# Side-chain swaps in a minibinder against a Burkholderiales secreted protein

A site built largely from loops poses a mixed chemical problem: a binder has to cover exposed hydrophobic side chains while satisfying the backbone groups, amides and charges between them. Here the site belonged to a putative secreted protein from Burkholderiales, and the binder was a helical minibinder of 77 residues. All structures and outcomes below were computed from models of the interface, and none was measured.

Target sequence: MKKMLKTALATAALAGMGLAQAAVITFDGLADSPFATGMPLLGHDDEFYQAGYWLAPFSNQAGATAGDLVGAIVDGSDLANTCWSVACPTNNSSKFFTALNDGAFAMGALSGQGFKLDSFQASFVGAGGEVFPSTTLLLRIQGAKVGGGSLTAQFNLPGQSGGVFSFQNYATSGAFASQLFTNVIFYGLACNAQGSCSAFSSDKGQFALDNIAVTAVPEPSSWLMMGLGLAAFGAFARRRNAA

Starting binder: SKIEEYLWLIELLLKDIKELEEKLEELIKEFKEAVEKGEDIDEIIKIYEEIKDTIIAIKNKTNSLDWAIFMLEKELQ

Computed backbone of the complex, before any changes:
Amino acid sequence: MKKMLKTALATAALAGMGLAQAAVITFDGLADSPFATGMPLLGHDDEFYQAGYWLAPFSNQAGATAGDLVGAIVDGSDLANTCWSVACPTNNSSKFFTALNDGAFAMGALSGQGFKLDSFQASFVGAGGEVFPSTTLLLRIQGAKVGGGSLTAQFNLPGQSGGVFSFQNYATSGAFASQLFTNVIFYGLACNAQGSCSAFSSDKGQFALDNIAVTAVPEPSSWLMMGLGLAAFGAFARRRNAA
Amino acid sequence: SKIEEYLWLIELLLKDIKELEEKLEELIKEFKEAVEKGEDIDEIIKIYEEIKDTIIAIKNKTNSLDWAIFMLEKELQ
Repeated sequence: MKKMLKTALATAALAGMGLAQAAVITFDGLADSPFATGMPLLGHDDEFYQAGYWLAPFSNQAGATAGDLVGAIVDGSDLANTCWSVACPTNNSSKFFTALNDGAFAMGALSGQGFKLDSFQASFVGAGGEVFPSTTLLLRIQGAKVGGGSLTAQFNLPGQSGGVFSFQNYATSGAFASQLFTNVIFYGLACNAQGSCSAFSSDKGQFALDNIAVTAVPEPSSWLMMGLGLAAFGAFARRRNAA
Repeated sequence: SKIEEYLWLIELLLKDIKELEEKLEELIKEFKEAVEKGEDIDEIIKIYEEIKDTIIAIKNKTNSLDWAIFMLEKELQ
């Protein structure tokens, strides 16, 4: 009785713990390397890792090379030395990711598990000191669904207030928030007064990200293996009791 | 070292910019010839779009070069 109850509780706890694993990508504490991982300059397809996720900024231009800088890890406590020739947000004293040029940002779980994107902080980043008070600034997120297909979410990024850009908090909602993804891609858009929007164009869609909150969920096959383990344990326990 | 890595990046960017400038010259020649021959408008527009894409690529690499030089200067302080 007590052994079977402890084993059932342990199995239920493992099943429960296997349902979701929360993590936050903070961009703090990354190894310092200009081209291999994370810091401070990121070229096209420079892959780096944090919290069990692969992270990679990239260019959508044909013929992009490793020399195409598409991101940087900016130290918000030292913008003068880490944010060059662009208008970075000023209300975050930690390290954060900044997309540069036409850079987009991709991520996925290293384990290969499906994950939910729960929340993040984001800001627009002005190109060459540009001010965008009358332009609609958007962050779009395209997620590749577990099982195929895609979903897209979109968020307004405020223009400058008091002459500066600022991070804001965003949470996903609806079908996008409940969806398990194999990967997600963040990219910025600037839209003119006529509502015509450009993504992947030079430096007009630059953005910053921080504190990306995600929840990974075990694959269905993990549930099947746990169920087979419970069945085998139950049969074994019956044999012990008969003996 | 970081200095050597930033110098490598600068050299890569300068090589890439040179190649893109050569491509741009070829595309401009191709565009002029297509217009002079009176080629199909869809063909002329296609070449024009390649010119625009090449100019954007040069701008992106120039921005990248500017960042690399800035970071190199910080390492030299």

Every swap was made in the binder, and each mutant was compared with its parent, the best design up to that point.

## 1. Mutant E5M

E5, in the binder's first helix, had no stable contact with the target. In the prediction, E5M seemed to bind about as strongly as the parent, and it was not kept. The methionine lay against target G38, while binder K61 lost its hydrogen bond to target T65. These changes may have offset each other.

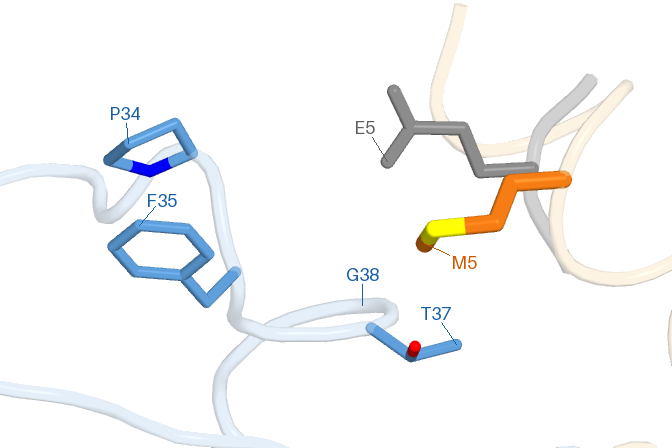
E5M, with the old side chain in gray, the new one in orange, and target P34, F35, T37 and G38 in blue. The close-ups each come from a single predicted structure, whose polar contacts are dashed; the text goes by what most predictions agree on, which may be fewer bonds.

## 2. Mutant K61G/S64R

In the second helix, binder K61 formed a salt bridge with target D68 and a hydrogen bond with T65. Binder S64 sat against target L69, hydrogen-bonding to its backbone and to N101. When K61G and S64R were assessed together, predicted binding was far weaker than the parent's, and the pair was discarded.

The mutant could not be placed reliably on the target. Glycine removes the charged group and arginine may not fit where serine did, but neither swap was tested alone.

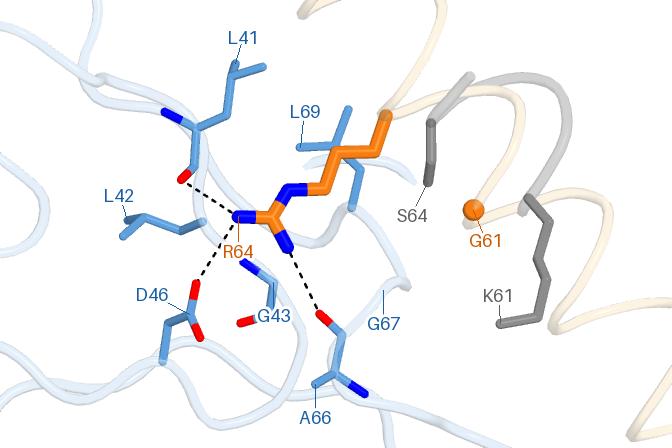
S64R and K61G near target L41, G43, A66, G67 and L69.

## 3. Mutant E5A

E5A shortened the binder glutamate that lacked a steady partner. With this swap, the binder was expected to grip about as tightly as the parent, which stayed in place. Alanine only grazed target T37 and G38, suggesting that little depended on this side chain.

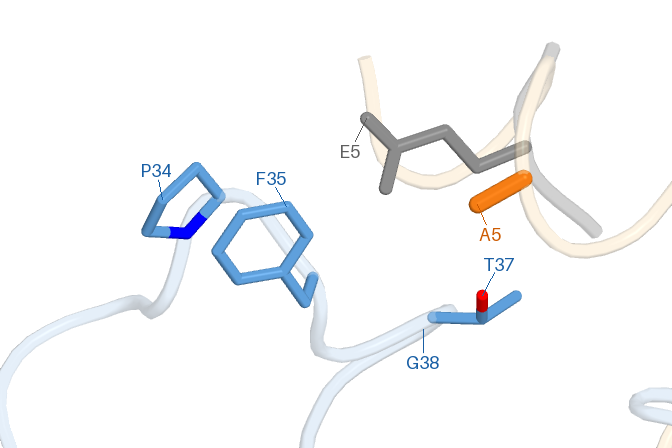
E5A beside target P34, F35, T37 and G38.

## 4. Mutant D66P/M71H

Binder D66 touched and hydrogen-bonded to target W84, while binder M71 covered target P40 and L41. The modelled D66P/M71H mutant appeared to bind less strongly than the parent and was dropped.

Proline still met target W84, without the hydrogen bond, and histidine still met P40 and L41. Binder I56 also reached target Q61. A polar imidazole may have suited the hydrophobic P40/L41 patch poorly, although this comparison could not separate the swaps.

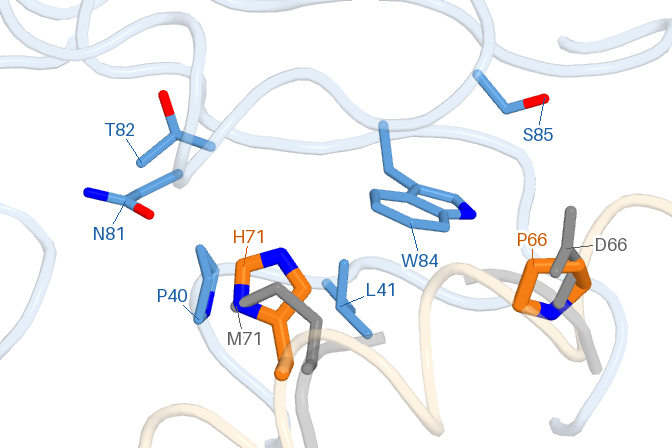
M71H and D66P with target P40, L41, T82 and W84.

## 5. Mutant I55E/F70H

Binder I55 made no lasting target contact, whereas F70 rested on target N81 and W84. Assessment of I55E with F70H predicted stronger binding than the parent's, and this mutant became the new parent.

E55 also had no partner, and H70 retained only target W84. Elsewhere, binder I56 and K59 settled against target Q61 and S202, respectively, and binder N60 hydrogen-bonded to target D102. Binder L13 left target G67, and binder D16 and K61 lost their bonds to target T65. The gain may have reflected a shift in how the helices sat, and neither swap could be credited alone.

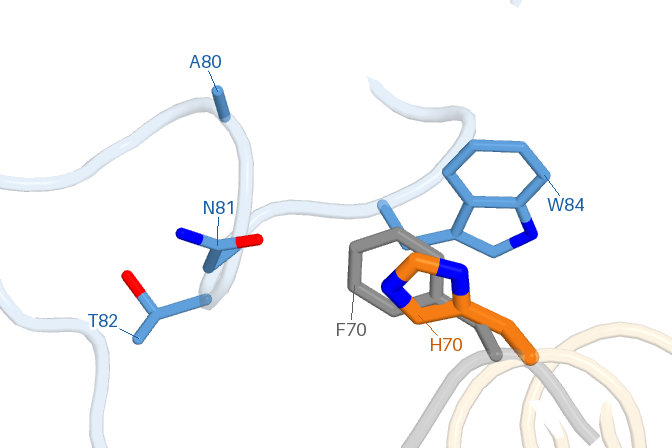
F70H among target A80, N81, T82 and W84.

## 6. Mutant E5G/A57Y

In the new parent, binder E5 touched and hydrogen-bonded to target T37, and binder A57 just brushed target Q61. Once E5G and A57Y were made, the predicted grip was looser than the parent's, so neither was retained.

Tyrosine lay against target Q61, and glycine scarcely reached target A36. The recently gained contacts of binder I56, K59 and N60 disappeared. The bulky ring may have displaced its neighbors, or glycine may have destabilized the first helix.

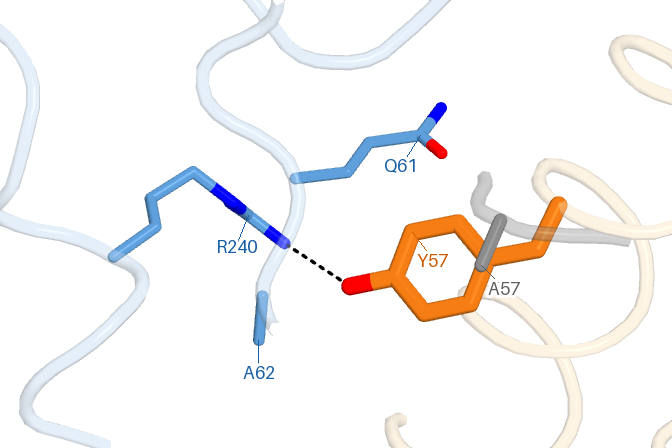
A57Y with target Q61, A62 and R240.

## 7. Mutant N60Y/H70F

Binder N60 hydrogen-bonded to target D102 and S202 and made a backbone hydrogen bond with N101, while binder H70 leaned on target W84. The N60Y/H70F mutant seemed, as modelled, to bind about as strongly as the parent and was not adopted.

Y60 kept the bond to target N101, spread across Q61, D102 and D203, and bonded to the D203 backbone. F70 regained target N81, but binder I56 and K59 lost packing contacts. Gains and losses plausibly balanced, leaving each swap's own effect unresolved.

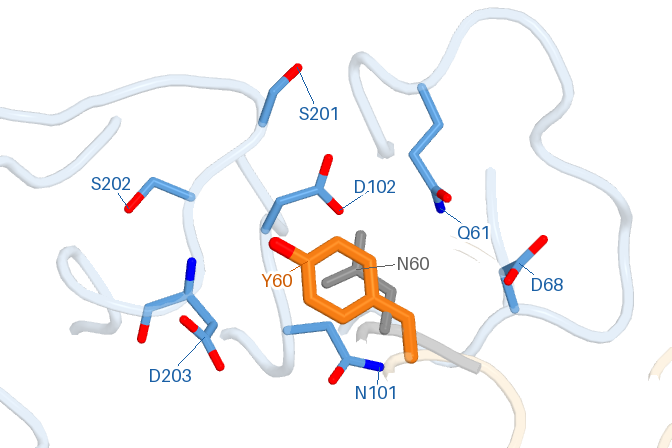
N60Y amid target Q61, N101, D102, S202 and D203.

## 8. Mutant K74R

Near the binder's C-terminus, K74 lay against target N81 and hydrogen-bonded to it. When K74R was evaluated, its computed binding was similar to the parent's, and lysine stayed. Arginine also rested on target N81 and bonded to its backbone, so the two long cations probably did much the same job.

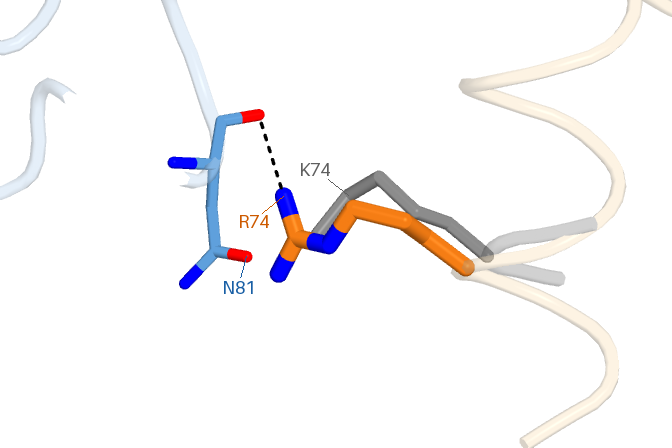
K74R next to target N81.

## 9. Mutant A68Y

Binder A68, in the second helix, had no persistent contact with the target. With A68Y in place, the binder was predicted to grip more tightly than the parent, and the swap was carried forward.

Tyrosine reached target L41 and L69, probably burying hydrophobic surface that alanine was too short to cover. Binder W67 gained a hydrogen bond to target S85, and binder L13 replaced L9 against target G67. Binder N60 lost its contacts with target N101.

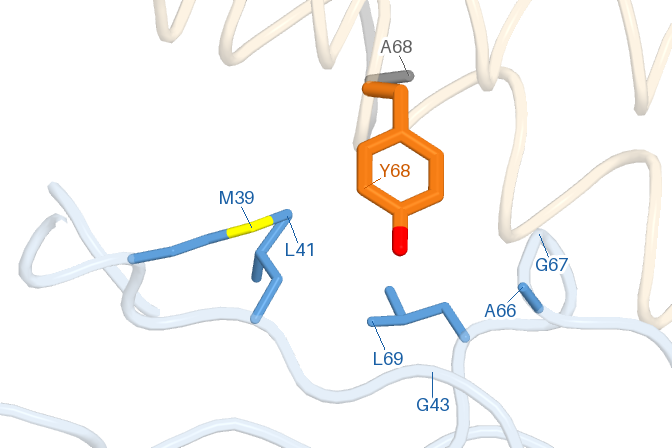
A68Y with target M39, L41, G67 and L69.

## 10. Mutant L12F

Binder L12 only skimmed target T65 and G67. L12F appeared to leave predicted binding about level with the parent's and was set aside. The ring settled on target T65, and binder Y68 bonded to the backbone of target G67, but binder L13 lost contact there. The extra bulk seemingly just redistributed contacts along this loop.

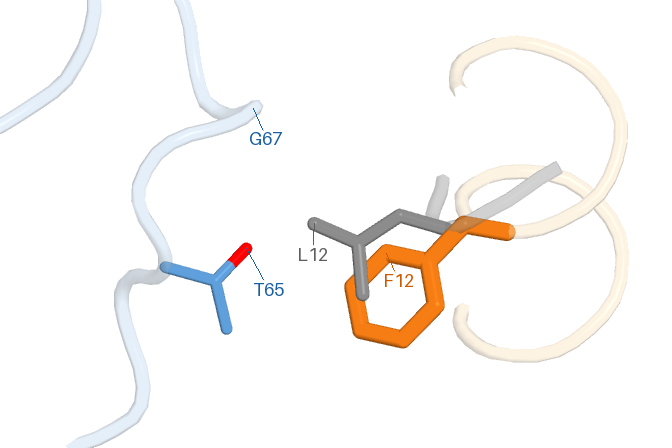
L12F beside target T65 and G67.

## 11. Mutant D66G

By this stage, binder D66 made only glancing contact with target W84. Binding was computed for D66G and came out close to that of the parent, which was retained. Glycine likewise hardly met W84, while binder W67 gained contact with target C83 and lost its bond to S85. The carboxylate apparently contributed little in this parent.

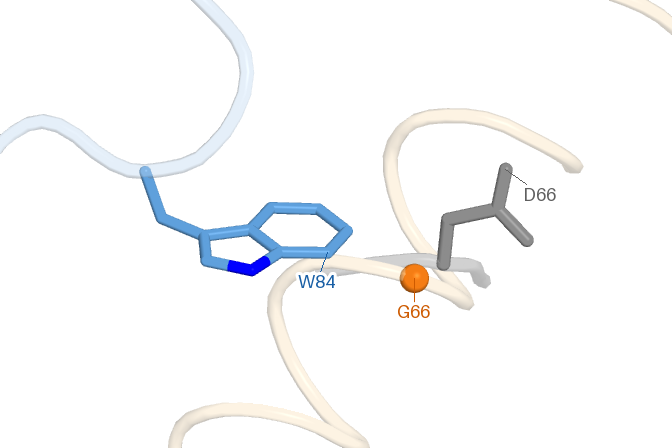
D66G near target W84.

## 12. Mutant L13F

Binder L13 rested against target G67. After the L13F swap, the expected grip was about as tight as the parent's, and leucine was kept. Phenylalanine touched both target G67 and D68, and binder K61 and Y68 gained hydrogen bonds to the same loop. The contacts did not explain why no benefit followed.

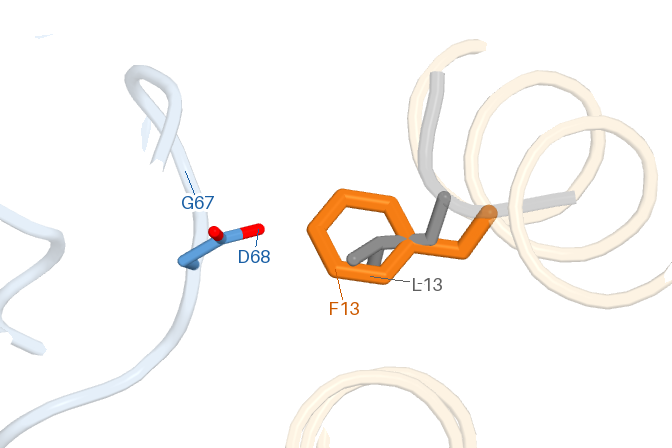
L13F alongside target G67 and D68.

## 13. Mutant D66P

D66P was next made alone, replacing the aspartate that grazed target W84. In the model, this mutant seemed to bind more strongly than the parent, and it became the new parent.

Proline packed against target W84. In the first helix, binder E5 gained a hydrogen bond to target T37, and binder K2 and Y6 bonded to the backbones of target M39 and G38, respectively. Because glycine had made little difference, the benefit probably came from proline's ring or its effect on helix shape, more than from removing a charge. The result also pointed to M71H as the liability in mutant 4, although the parents differed.

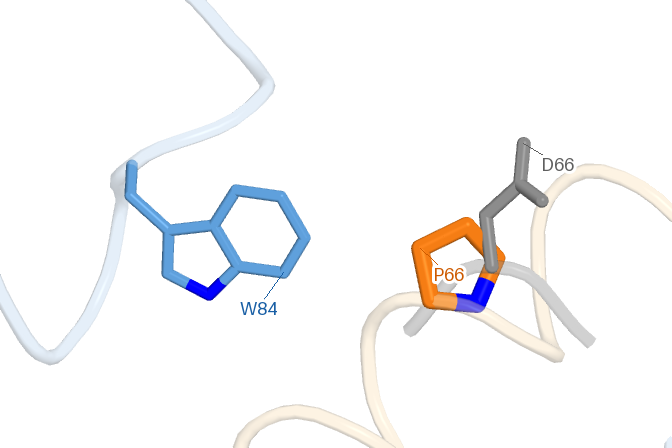
D66P beside target W84.

## 14. Mutant M71F

Binder M71 still covered target P40 and L41. On assessment, M71F was predicted to bind about as strongly as the parent and was not taken forward. Phenylalanine kept those partners and added target T82, while binder W67 gained packing but lost its bond to target S85. The patch appeared to accept either nonpolar side chain.

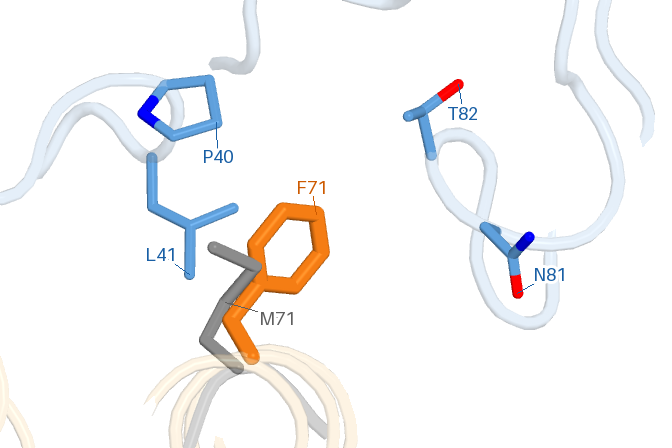
M71F with target P40, L41, N81 and T82.

## 15. Mutant E5K

Binder E5 now lay against target T37 and hydrogen-bonded to it. Once E5K reversed the charge, the modelled grip remained about as tight as the parent's, and glutamate stayed. Lysine also bonded to target T37, consistent with a neutral partner that can both donate and accept hydrogen bonds.

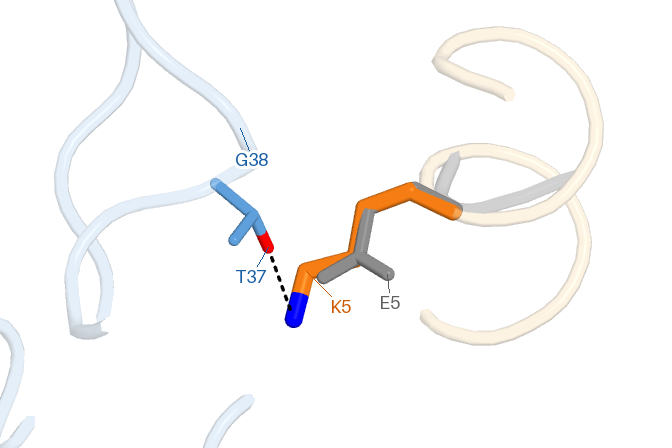
E5K near target T37 and G38.

## 16. Mutant E73K

Binder E73, late in the second helix, had no regular target partner. E73K seemed to have much the same predicted affinity as the parent and was not kept. Lysine found no partner either, which probably explained the indifference to charge.

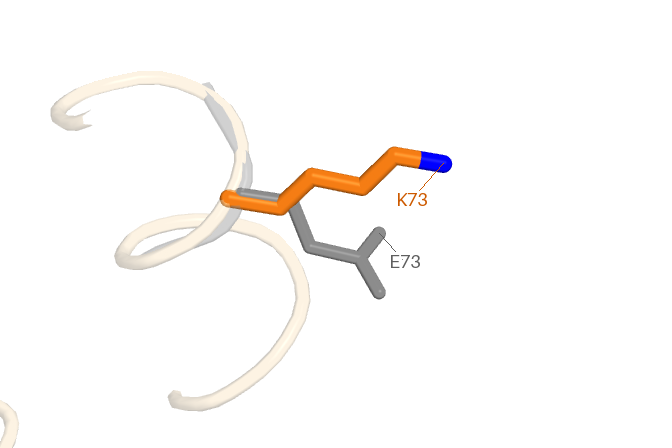
E73K, with no target residue close enough to be drawn.

## 17. Mutant D16E

Binder D16 hydrogen-bonded to target T65 but sat near the like charge of target D68. Evaluation of D16E gave predicted binding comparable to the parent's, so aspartate remained. Glutamate kept the bond and added packing on T65, but it stayed close to D68, presumably leaving any repulsion in place.

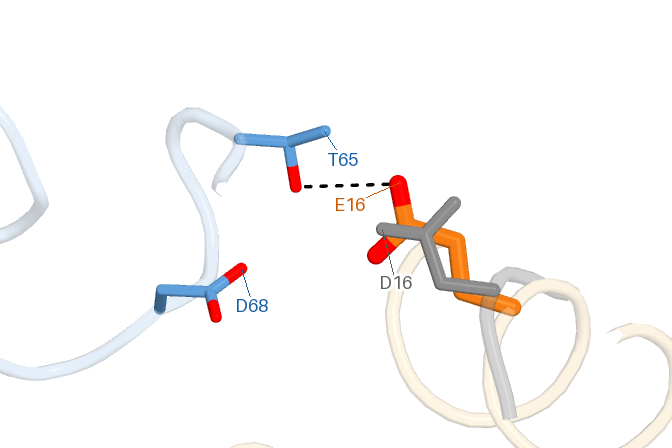
D16E with target T65 and D68.

## 18. Mutant E43I/K46S

Binder E43 and K46, early in the second helix, made no sustained target contact. With E43I and K46S made, the binder was expected to hold on about as tightly as the parent, and the pair was not adopted. Neither new residue engaged the target, probably because both lay too far from the site.

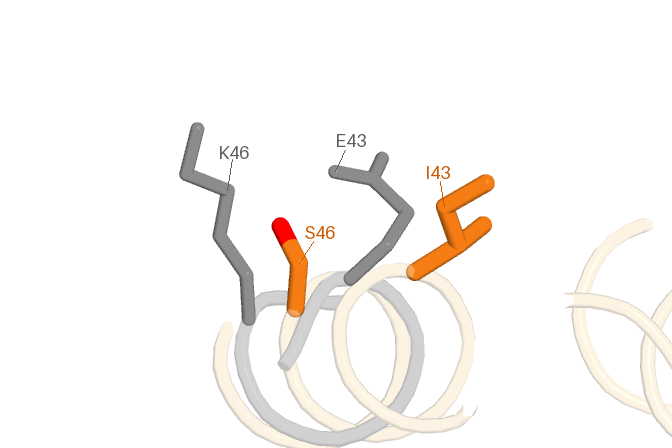
E43I and K46S, with no target residue near enough to be shown.

## The final design and what the target favors

The best design was mutant 13, which carried I55E, D66P, A68Y and F70H. Its predicted binding was far stronger than that of the starting binder, and its interface was modelled with confidence.

Final binder: SKIEEYLWLIELLLKDIKELEEKLEELIKEFKEAVEKGEDIDEIIKIYEEIKDTEIAIKNKTNSLPWYIHMLEKELQ

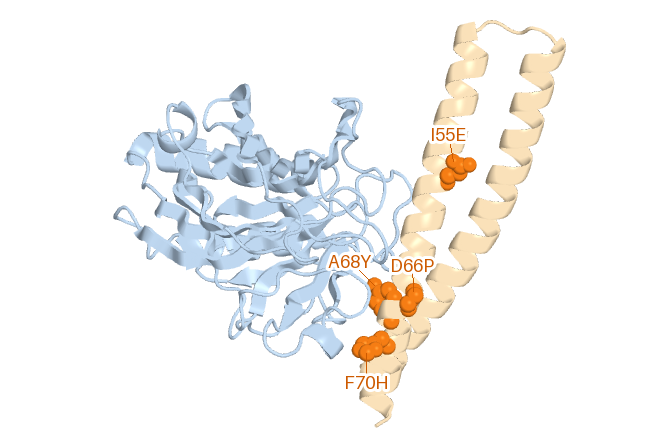
The final complex, with the target in pale blue, the binder in pale orange, and side chains that differ from the start as orange spheres.

The predictions favored a cluster of rings and nonpolar side chains on the binder's second helix. Binder W67, which was never varied, contacted target L41, L69, W84, V86 and L100. The gains traceable to single swaps flanked it: tyrosine at position 68 over target L41 and L69, and proline at 66 against target W84. Methionine or phenylalanine at binder position 71 suited target P40 and L41. Binder H70 met target W84 and the N81 backbone, although its benefit was never separated from that of I55E.

Beside this cluster, the favored models kept a polar network. Binder K59 and K61 paired with target D203 and D68, respectively, binder N60 and N63 supplied hydrogen bonds, and the small binder S64 bonded to the backbone of target L69. The first helix was tolerant, accepting methionine, alanine or lysine at position 5 and larger side chains at 12, 13 and 16 without a predicted gain.

The predictions argued most strongly against combining loss of the binder's K61 with a bulky residue at 64. They also disfavored glycine at 5 together with tyrosine at 57 and, by inference, histidine at 71. Swaps at binder positions 43, 46 and 73, outside the interface, offered no computed advantage.